The target was a helix-turn-helix transcriptional regulator from Rothia, or possibly one domain of it. The site was a largely helical surface combining exposed hydrophobic side chains with charged ones, and the binder was a nanobody.

Target sequence: MPRKGTGKANRFSELLNEEIKVLMTRQSQTLVSMEEQTGISRNRLSKSVYNSESPLNTNELDQLCKALGAKPSEVVRRAERALQYESFALAAYRSDEPKGADEIFE

Starting nanobody: QVQLQESGGGLVQAGGSLRLSCAASGSTSSIIVMGWYRQAPGKEREFVAGITRSGITDYADSVKGRFTISRDNDTVYLQMNSLKPEDTAVYYCAALTRNPAVPGGLERYWGQGTQVTVSS

In silico complex, binder last:
Amino acid sequence: MPRKGTGKANRFSELLNEEIKVLMTRQSQTLVSMEEQTGISRNRLSKSVYNSESPLNTNELDQLCKALGAKPSEVVRRAERALQYESFALAAYRSDEPKGADEIFE
Amino acid sequence: QVQLQESGGGLVQAGGSLRLSCAASGSTSSIIVMGWYRQAPGKEREFVAGITRSGITDYADSVKGRFTISRDNDTVYLQMNSLKPEDTAVYYCAALTRNPAVPGGLERYWGQGTQVTVSS
């Protein structure tokens, strides 16, 4: 039987997708430029990295990390830390001048 | 860019209930926290309640036990029970997004507000 696609991203996969999106944003990478570097289609990148409609698979994660100059281990670690970040973000939401969002994610 | 649209405000008698909704659109995957602020006439805007994407909540002391925040995807609800005249205010939906292109890496968006009036 043909394999079914991966389905909608769970919370961890959303956080992983978001970390890749952060790296792309910092490097001013576009969906076009990432397609050129990785061979992953723009539609696939839009559905995973930008919209979290589906999770990245491990091959895609490896290819994106190579193109972005990032270690997959660091992307995973940052995704894992994002749960700690939710308490910080909630405190930041509550007050006008929370410090250190970038410090937490770095 | 995130757009927020509130609904559900109105006039209600003290002791009554009201449910506010806030629908987010645009770049919603970057939203980390959504929730509510309120501003009564002549007062500073104050935090009411917030909820993270994983469902962690926080409330102002003045509303704990009476208000419940919840979310369904990119829509956030505020169930307001046991309403008091002092809850009268314009209620603003607000979202906090992660945006590494701005200083501090966080950006806040506001709705236009919905009036809640609690009569005695």
């Amino acid at each position: 039987m043909p394999r079914k696609g991966t389905g909608k991203a769970n919370r961890f996969s959303e956080l992983l997708n978001e970390e890749i999106k952060v790296l792309m944003t910092r490097q001013s990478q576009t969906l076009v430029s990432m397609e050129e570097q990785t061979g992953i289609s723009r539609n696939r990148l839009s559905k995973s990295v930008y919209n979290s409609e589906s999770p990245l698979n491990t091959n895609e994660l490896d290819q994106l990390c190579k193109a972005l100059g990032a270690k997959p281990s660091e992307v995973v670690r940052r995704a894992e830390r994002a749960l700690q970040y939710e308490s910080f973000a909630l405190a930041a939401y509550r007050s006008d001048e929370p410090k250190g969002a970038d410090e937490i994610f770095e | 860019q995130v757009q927020l649209q509130e609904s559900g405000g109105g006039l209600v008698q003290a002791g009554g209930s009201l449910r506010l909704s806030c629908a987010a659109s645009g770049s919603t995957s970057s939203i980390i926290v959504m929730g509510w602020y309120r501003q009564a006439p002549g007062k500073e805007r104050e935090f009411v309640a917030g909820i993270t994407r994983s469902g962690i909540t926080d409330y102002a002391d003045s509303v704990k036990g009476r208000f419940t925040i919840s979310r369904d995807n990119d829509t956030v609800y505020l169930q307001m029970n046991s309403l008091k005249p002092e809850d009268t205010a314009v209620y603003y939906c607000a979202a906090l997004t992660r945006n590494p292109a701005v200083p501090g890496g966080l950006e806040r968006y506001w709705g236009q507000g919905t009036q809640v009036t609690v009569s005695s």

Residues were numbered sequentially along each chain, without an antibody numbering scheme. Initially, the binder's CDR1 lay against target Tyr85, Ala89, Leu90 and Tyr93, CDR2 met Arg11, Glu86 and Arg94, and CDR3 reached Glu19, Val22 and Thr25. All structures and outcomes were computed rather than measured, each effect coming from a comparison of predicted interfaces. Every round made substitutions in the reference, the best binder up to that point.

## Round 1

The binder bearing G35P in CDR1, with L106K and R108Q in CDR3, was predicted to engage the target far more tightly than the starting design. Pro35 packed on target Tyr93, where glycine had made a backbone hydrogen bond. Lys106 exchanged leucine's contact with target Ala101 for packing on Tyr85 and Asp102 and a salt bridge to Glu106, plausibly suiting this acidic stretch. Gln108 packed on and hydrogen-bonded to Tyr93, giving up arginine's bonds to the target's Ala92 and Ser95 backbone. The pose shifted, and binder Asp61 paired with target Arg94. All three substitutions entered the reference, their individual contributions unresolved.

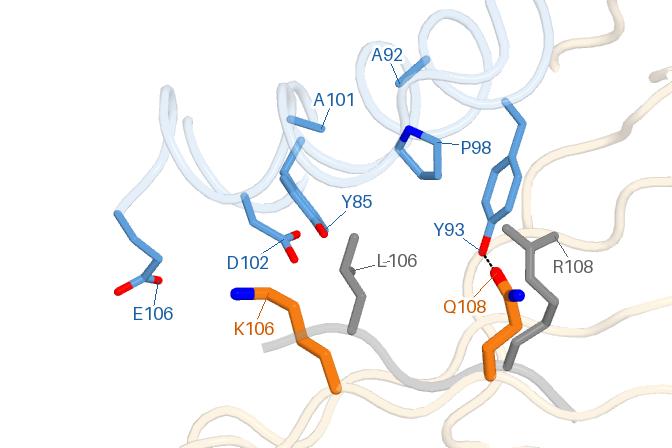
R108Q and L106K near target Tyr85, Tyr93, Asp102 and Glu106, with old side chains gray, new ones orange and target residues blue. Each close-up shows one of several predicted models, with close polar atoms joined by dashes; the text follows the consensus of the predictions, so the two can differ.

## Round 2

Under the CDR3 substitution P100R, interaction with the target was predicted to be favoured. Proline had rested on target Glu18 and Val22. Arginine formed salt bridges with Glu18 and Glu19, hydrogen-bonded to the Leu15 backbone and packed on Glu18 and Ala82. A long, positive side chain apparently suited this acidic patch, and it was carried forward.

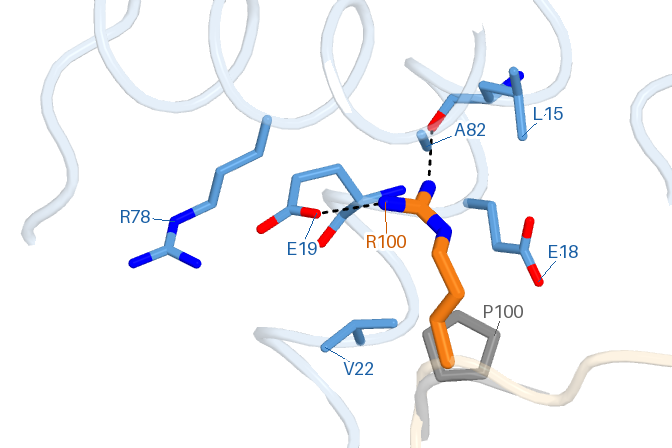
P100R beside target Leu15, Glu18, Glu19 and Ala82.

## Round 3

For R53G in CDR2 with Q108F in CDR3, the computed verdict was an impaired binder. Arg53 had paired with target Glu14 while lying against the like-charged Arg11; glycine instead made a backbone hydrogen bond to Glu86. Phe108 packed on target Tyr93 but lacked glutamine's hydrogen bond, and binder Tyr37 and Phe47 lost their packing on that ring. The looser hold on Tyr93 may have been the cost. Neither substitution was kept.

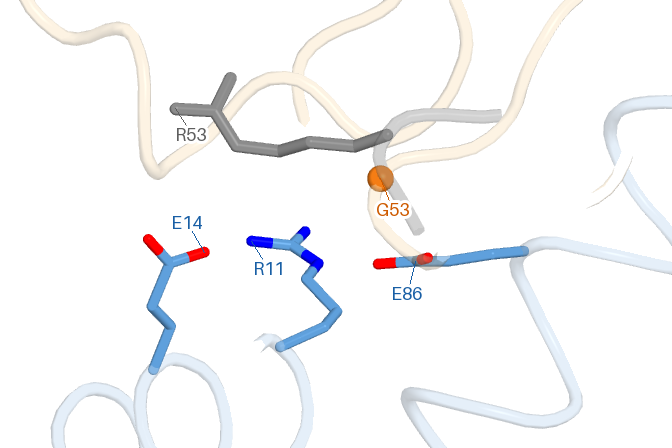
R53G near target Arg11, Glu14 and Glu86.

## Round 4

S54G and D58F in CDR2, together with K106L, produced far looser predicted binding than the reference, and no reliable pose emerged. Ser54 had contacted target Arg11, Asp58 had paired with Arg94, and Lys106 had hydrogen-bonded to Tyr85 beside Asp102. Replacing two charged residues with hydrophobic ones may have removed needed polar interactions. The reference stood.

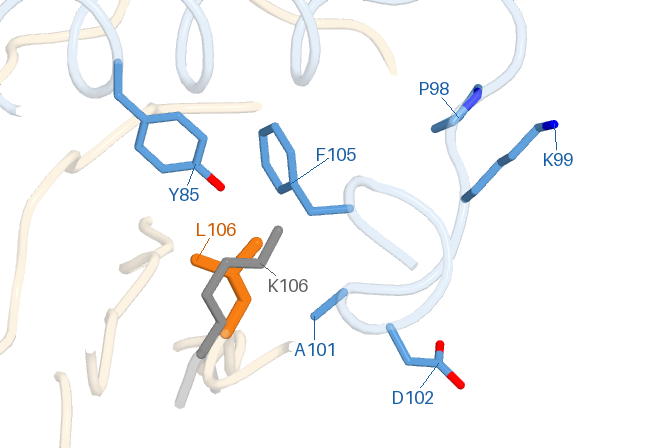
K106L near target Tyr85, Asp102 and Phe105.

## Round 5

The binder bearing R53S and S54G in CDR2 was predicted to engage the target more tightly than the reference. Ser53 gave up the salt bridge to target Glu14 but still packed on Arg11, now without a clash of like charges. Gly54 traded serine's contact with Arg11 for a backbone hydrogen bond to Glu86. Less repulsion and a more adaptable loop could both have helped. The pair joined the reference, which made S54G an unlikely sole cause of the previous round's loss.

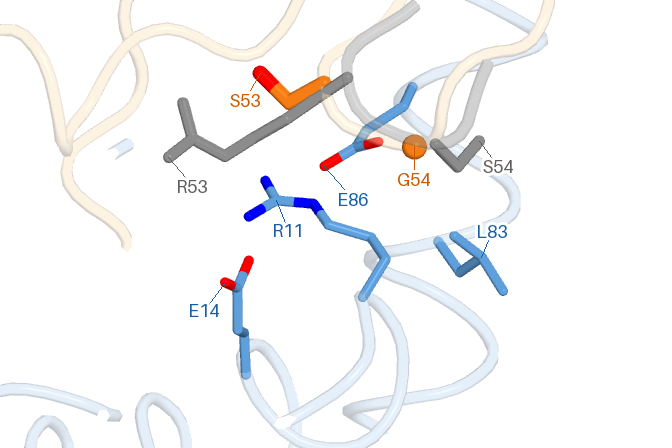
R53S and S54G near target Arg11, Glu14 and Glu86.

## Round 6

With V33H in CDR1 and R100M, interaction was predicted to be strongly disfavoured, and the complex could not be modelled with confidence. Val33 had packed on target Ala89, Leu90 and Tyr93, a surface perhaps ill suited to the larger, polar histidine. Methionine could not reproduce Arg100's salt bridges to target Glu18 and Glu19. Both were discarded.

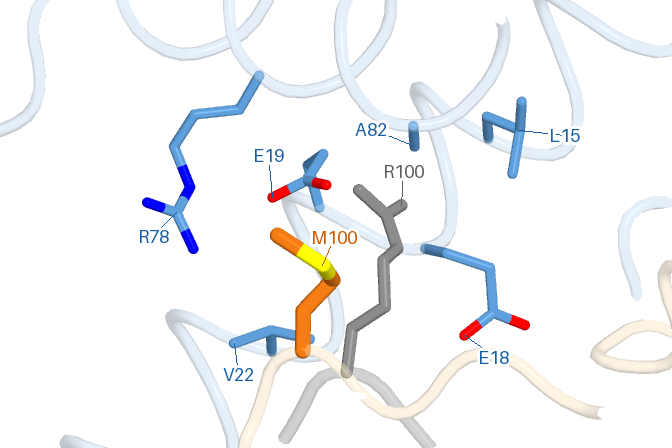
R100M near target Glu18, Glu19 and Val22.

## Round 7

The predicted verdict on I32Q in CDR1 with R98N in CDR3 was a severely impaired binder, lacking a dependable pose. Ile32 had packed on target Tyr85 and Glu86, and Arg98 on Tyr85. Polar amides may have covered that aromatic ring poorly, and the reference was retained.

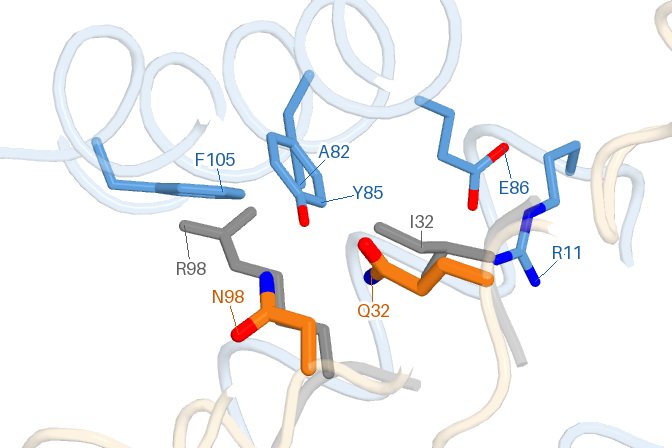
I32Q and R98N near target Tyr85 and Glu86.

## Round 8

P35L, Y59S in CDR2 and R100Q together produced much looser computed binding, with no trustworthy placement of the binder. They altered the proline on target Tyr93, a residue whose backbone bonded to Arg94, and the arginine paired with Glu18 and Glu19. Added bulk or lost charge could have been responsible. None was adopted.

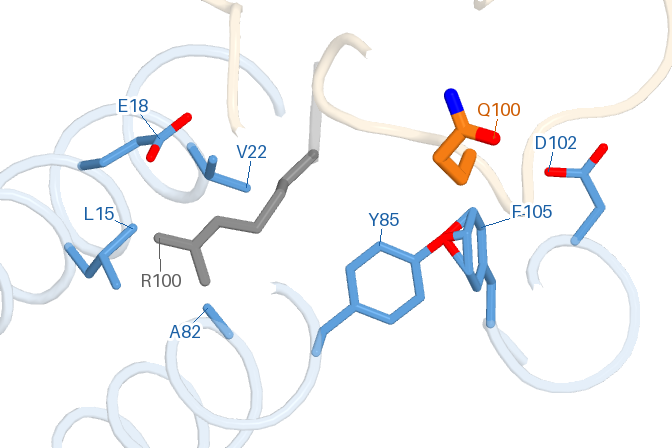
R100Q, laid onto the reference pose, near target Leu15, Glu18 and Val22.

## Round 9

The binder bearing I31G in CDR1 and R100K was predicted to engage the target far less tightly than the reference. Ile31 had only grazed target Arg11, and glycine made no consistent contact. Lys100 kept the positive charge but lost the salt bridges to target Glu18 and Glu19, lying instead near the like-charged Lys21. This suggested that arginine's shape and hydrogen bonding mattered beyond its charge, although the glycine might also have disturbed CDR1. The variant was dropped.

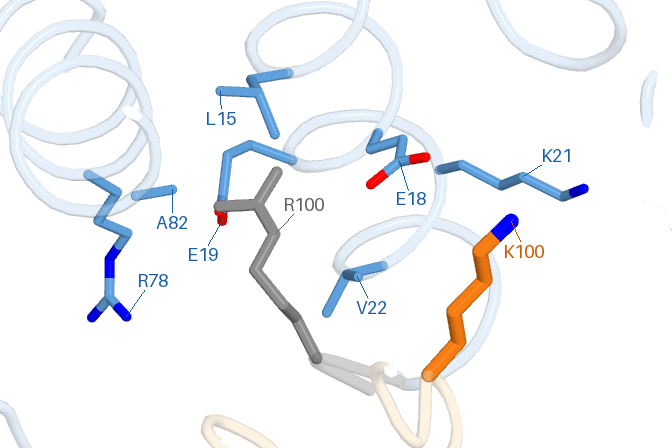
R100K near target Glu18, Glu19 and Lys21.

## Round 10

Under P35G, a return to the starting residue, interaction was predicted to be heavily disfavoured. Glycine regained its backbone hydrogen bond to target Tyr93, but proline's packing was lost, as were the contacts of binder Leu96 with Tyr93 and Phe47 with target Leu90. This single substitution isolated the value of Pro35, which probably helped seat the aromatic ring. Proline stayed.

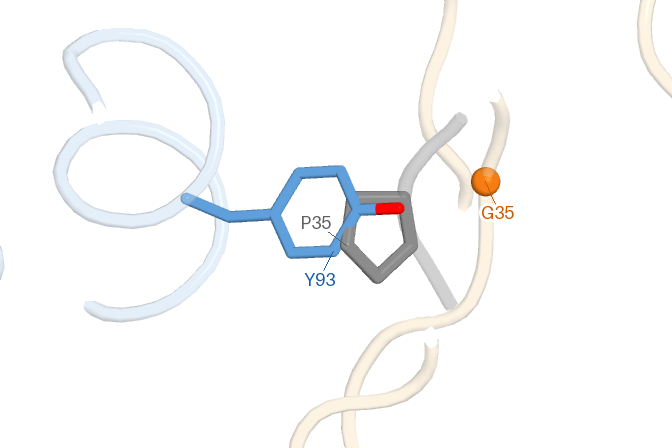
P35G beside target Tyr93.

## Round 11

For G50M in CDR2, the computed verdict was a greatly impaired binder with no credible pose. Gly50 had made only glancing contact with target Leu90. There was probably no room for methionine between the two proteins, so glycine was kept.

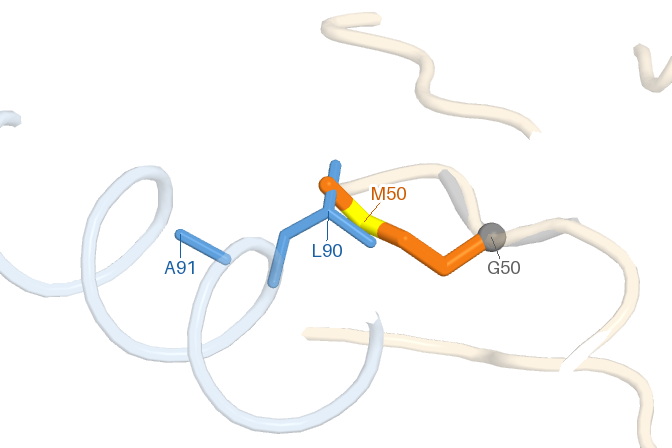
G50M, laid onto the reference pose, near target Leu90 and Ala91.

## Round 12

V33T, combined with I51Y in CDR2, produced far looser predicted binding than the reference. Thr33 held on to target Leu90 but lost valine's packing on Ala89 and Tyr93, consistent with a hydroxyl being unwelcome on a hydrophobic surface. Tyr51, like isoleucine, scarcely reached Leu90, so its contacts revealed little about its role. Neither was retained.

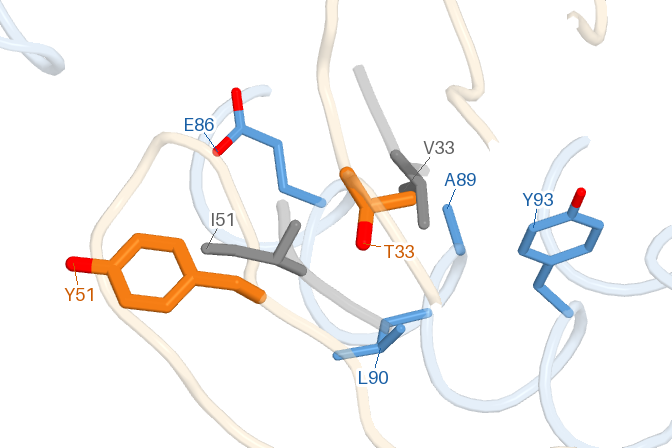
V33T and I51Y near target Ala89, Leu90 and Tyr93.

## Round 13

The binder bearing S53I, D58G and R98L was predicted to engage the target much less tightly than the reference. Ile53 still packed on target Arg11, and Leu98 added Phe105 to the existing contact with Tyr85. Gly58, however, lost aspartate's packing and salt bridge with target Arg94, and binder Asp61 lost its bridge too. Leaving Arg94 without these partners was a plausible cause. The reference was unchanged.

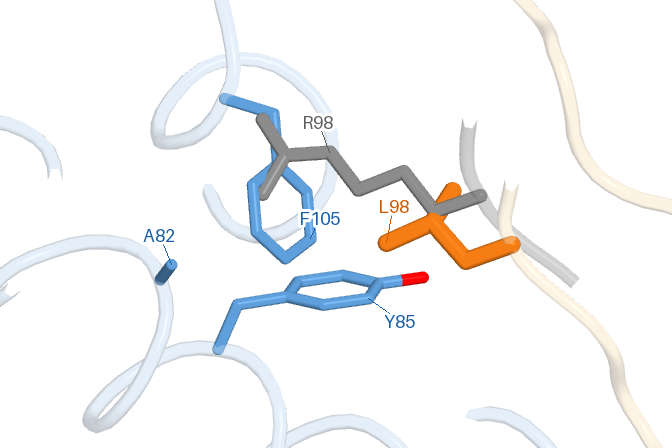
R98L near target Ala82, Tyr85 and Phe105.

## Round 14

With D58Y and R100F, interaction was predicted to be strongly disfavoured, and the binder's position became uncertain. Aromatic rings replaced the charged partners of target Arg94 and of Glu18 and Glu19, presumably sacrificing salt bridges in both regions. Both substitutions were set aside.

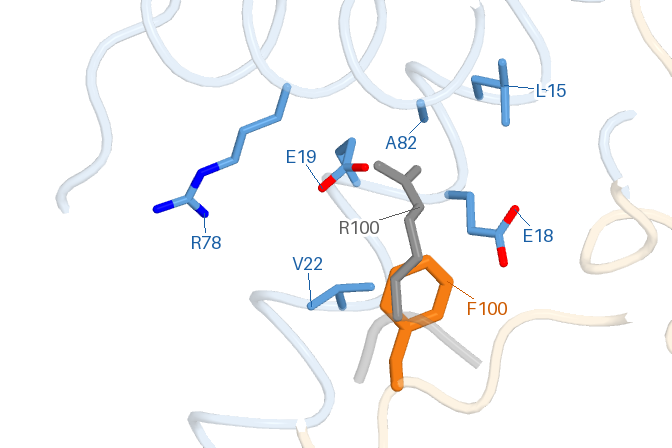
R100F near target Leu15, Glu18 and Glu19.

## Round 15

The predicted verdict on Y59S alone was a roughly equivalent binder. Serine made the same backbone hydrogen bond to target Arg94 as tyrosine, so the ring appeared dispensable. This pointed to P35L, R100Q or both as the likelier source of the loss in round 8. The reference kept Tyr59.

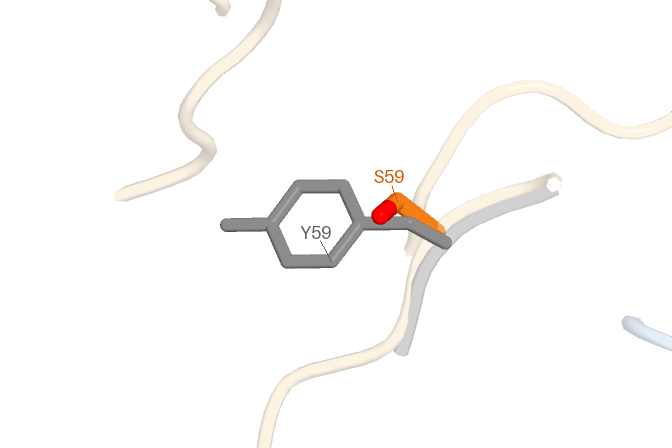
Y59S, with no target residue close enough to be drawn.

## Round 16

I32W and R100V produced far looser computed binding than the reference. Trp32 left target Tyr85 and Glu86 to pack on Leu15, Ala82, Ile104 and Phe105 and hydrogen-bond to Glu18. Val100 packed around target Glu18 and Val22 without arginine's salt bridges. The pose shifted, and binder Val33 and Pro35 lost contact with target Tyr93, for which the new packing apparently did not compensate. Neither change was carried forward.

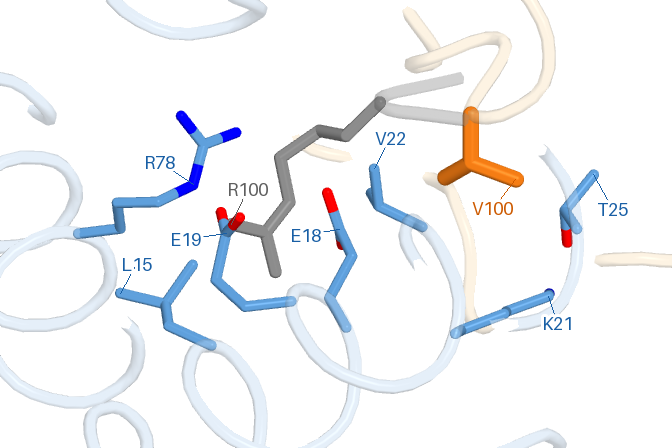
R100V near target Glu18, Lys21, Val22 and Thr25.

## Round 17

The binder bearing A101P and Q108D in CDR3 was predicted to engage the target far less tightly than the reference. Ala101 had packed on target Val22 and Thr25, whereas Pro101 made a backbone hydrogen bond to Tyr85 in a shifted pose. Asp108 still hydrogen-bonded to target Tyr93 but no longer packed on it. Proline may have redirected the loop, though the effects could not be separated. The pair was discarded.

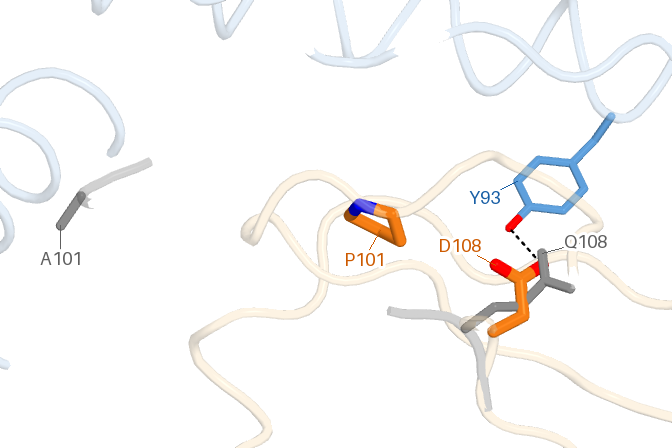
A101P and Q108D with target Tyr93, the old binder laid onto the new pose.

## Round 18

Under D58E, interaction was predicted to be essentially unaffected. Glutamate preserved the packing on target Leu90 and Arg94 and the salt bridge to Arg94, suggesting that either acidic side chain could serve. Asp58 remained in the reference.

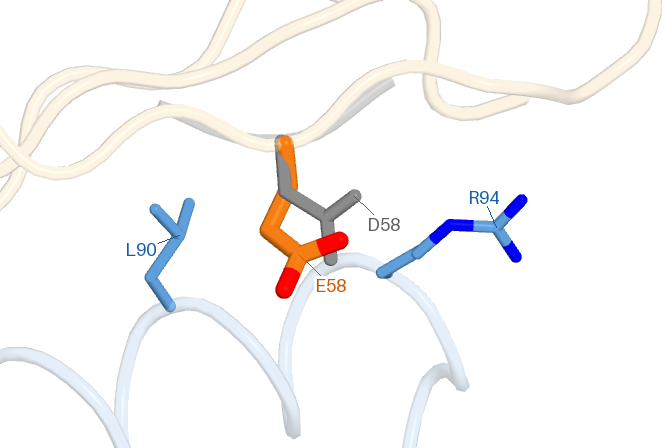
D58E beside target Leu90 and Arg94.

## Round 19

For P35L with R98P, the computed verdict was a severely impaired binder, without a reliable pose. Pro35 had packed on target Tyr93 and Arg98 on Tyr85. Leucine may have crowded the first contact, while proline could have distorted CDR3 at the second. Neither was adopted.

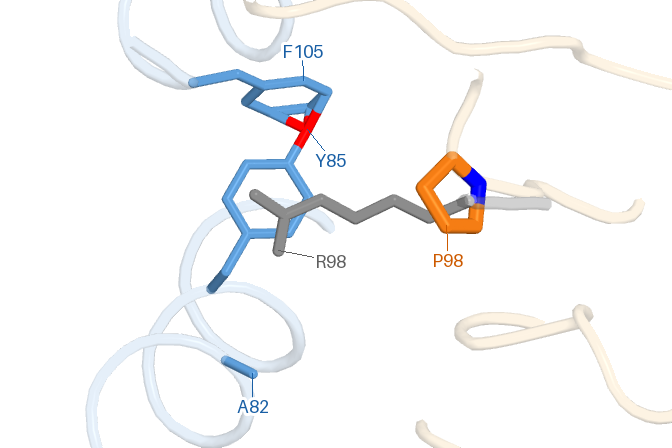
R98P, laid onto the reference pose, near target Ala82, Tyr85 and Phe105.

## The resulting design

The best design overall was that of round 5, carrying G35P, R53S, S54G, P100R, L106K and R108Q. It had a confidently modelled interface and was predicted to bind far better than the starting nanobody.

Final nanobody: QVQLQESGGGLVQAGGSLRLSCAASGSTSSIIVMPWYRQAPGKEREFVAGITSGGITDYADSVKGRFTISRDNDTVYLQMNSLKPEDTAVYYCAALTRNRAVPGGKEQYWGQGTQVTVSS

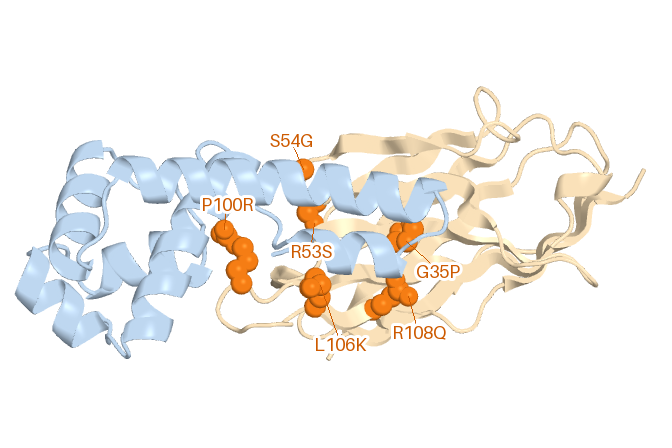
The final complex, with the target pale blue, the binder pale orange and side chains that differ from the start as orange spheres.

The predictions favoured a compact, nonpolar fit around target Leu90 and Tyr93, provided by binder Val33 and Pro35 with Tyr37, Phe47 and Leu96, and by glycine leaving space at position 50. Around this core they favoured complementary charges: arginine at binder position 100 for target Glu18 and Glu19, and aspartate or glutamate at 58 for Arg94. Single substitutions directly supported Pro35, Gly50 and Arg100, and showed that position 59, which bound through its backbone, tolerated serine.

Evidence from combined substitutions was less certain. It favoured small residues at binder positions 53 and 54 near target Arg11 and Glu86, Ile32 and Arg98 against Tyr85, Ala101 against Val22, Lys106 beside the acidic tail and Gln108 on Tyr93. The predictions argued against adding bulk or polarity to the core, replacing salt-bridge partners with uncharged residues, assuming that lysine could stand in for Arg100, and gaining peripheral contacts at the expense of the hold on target Tyr93.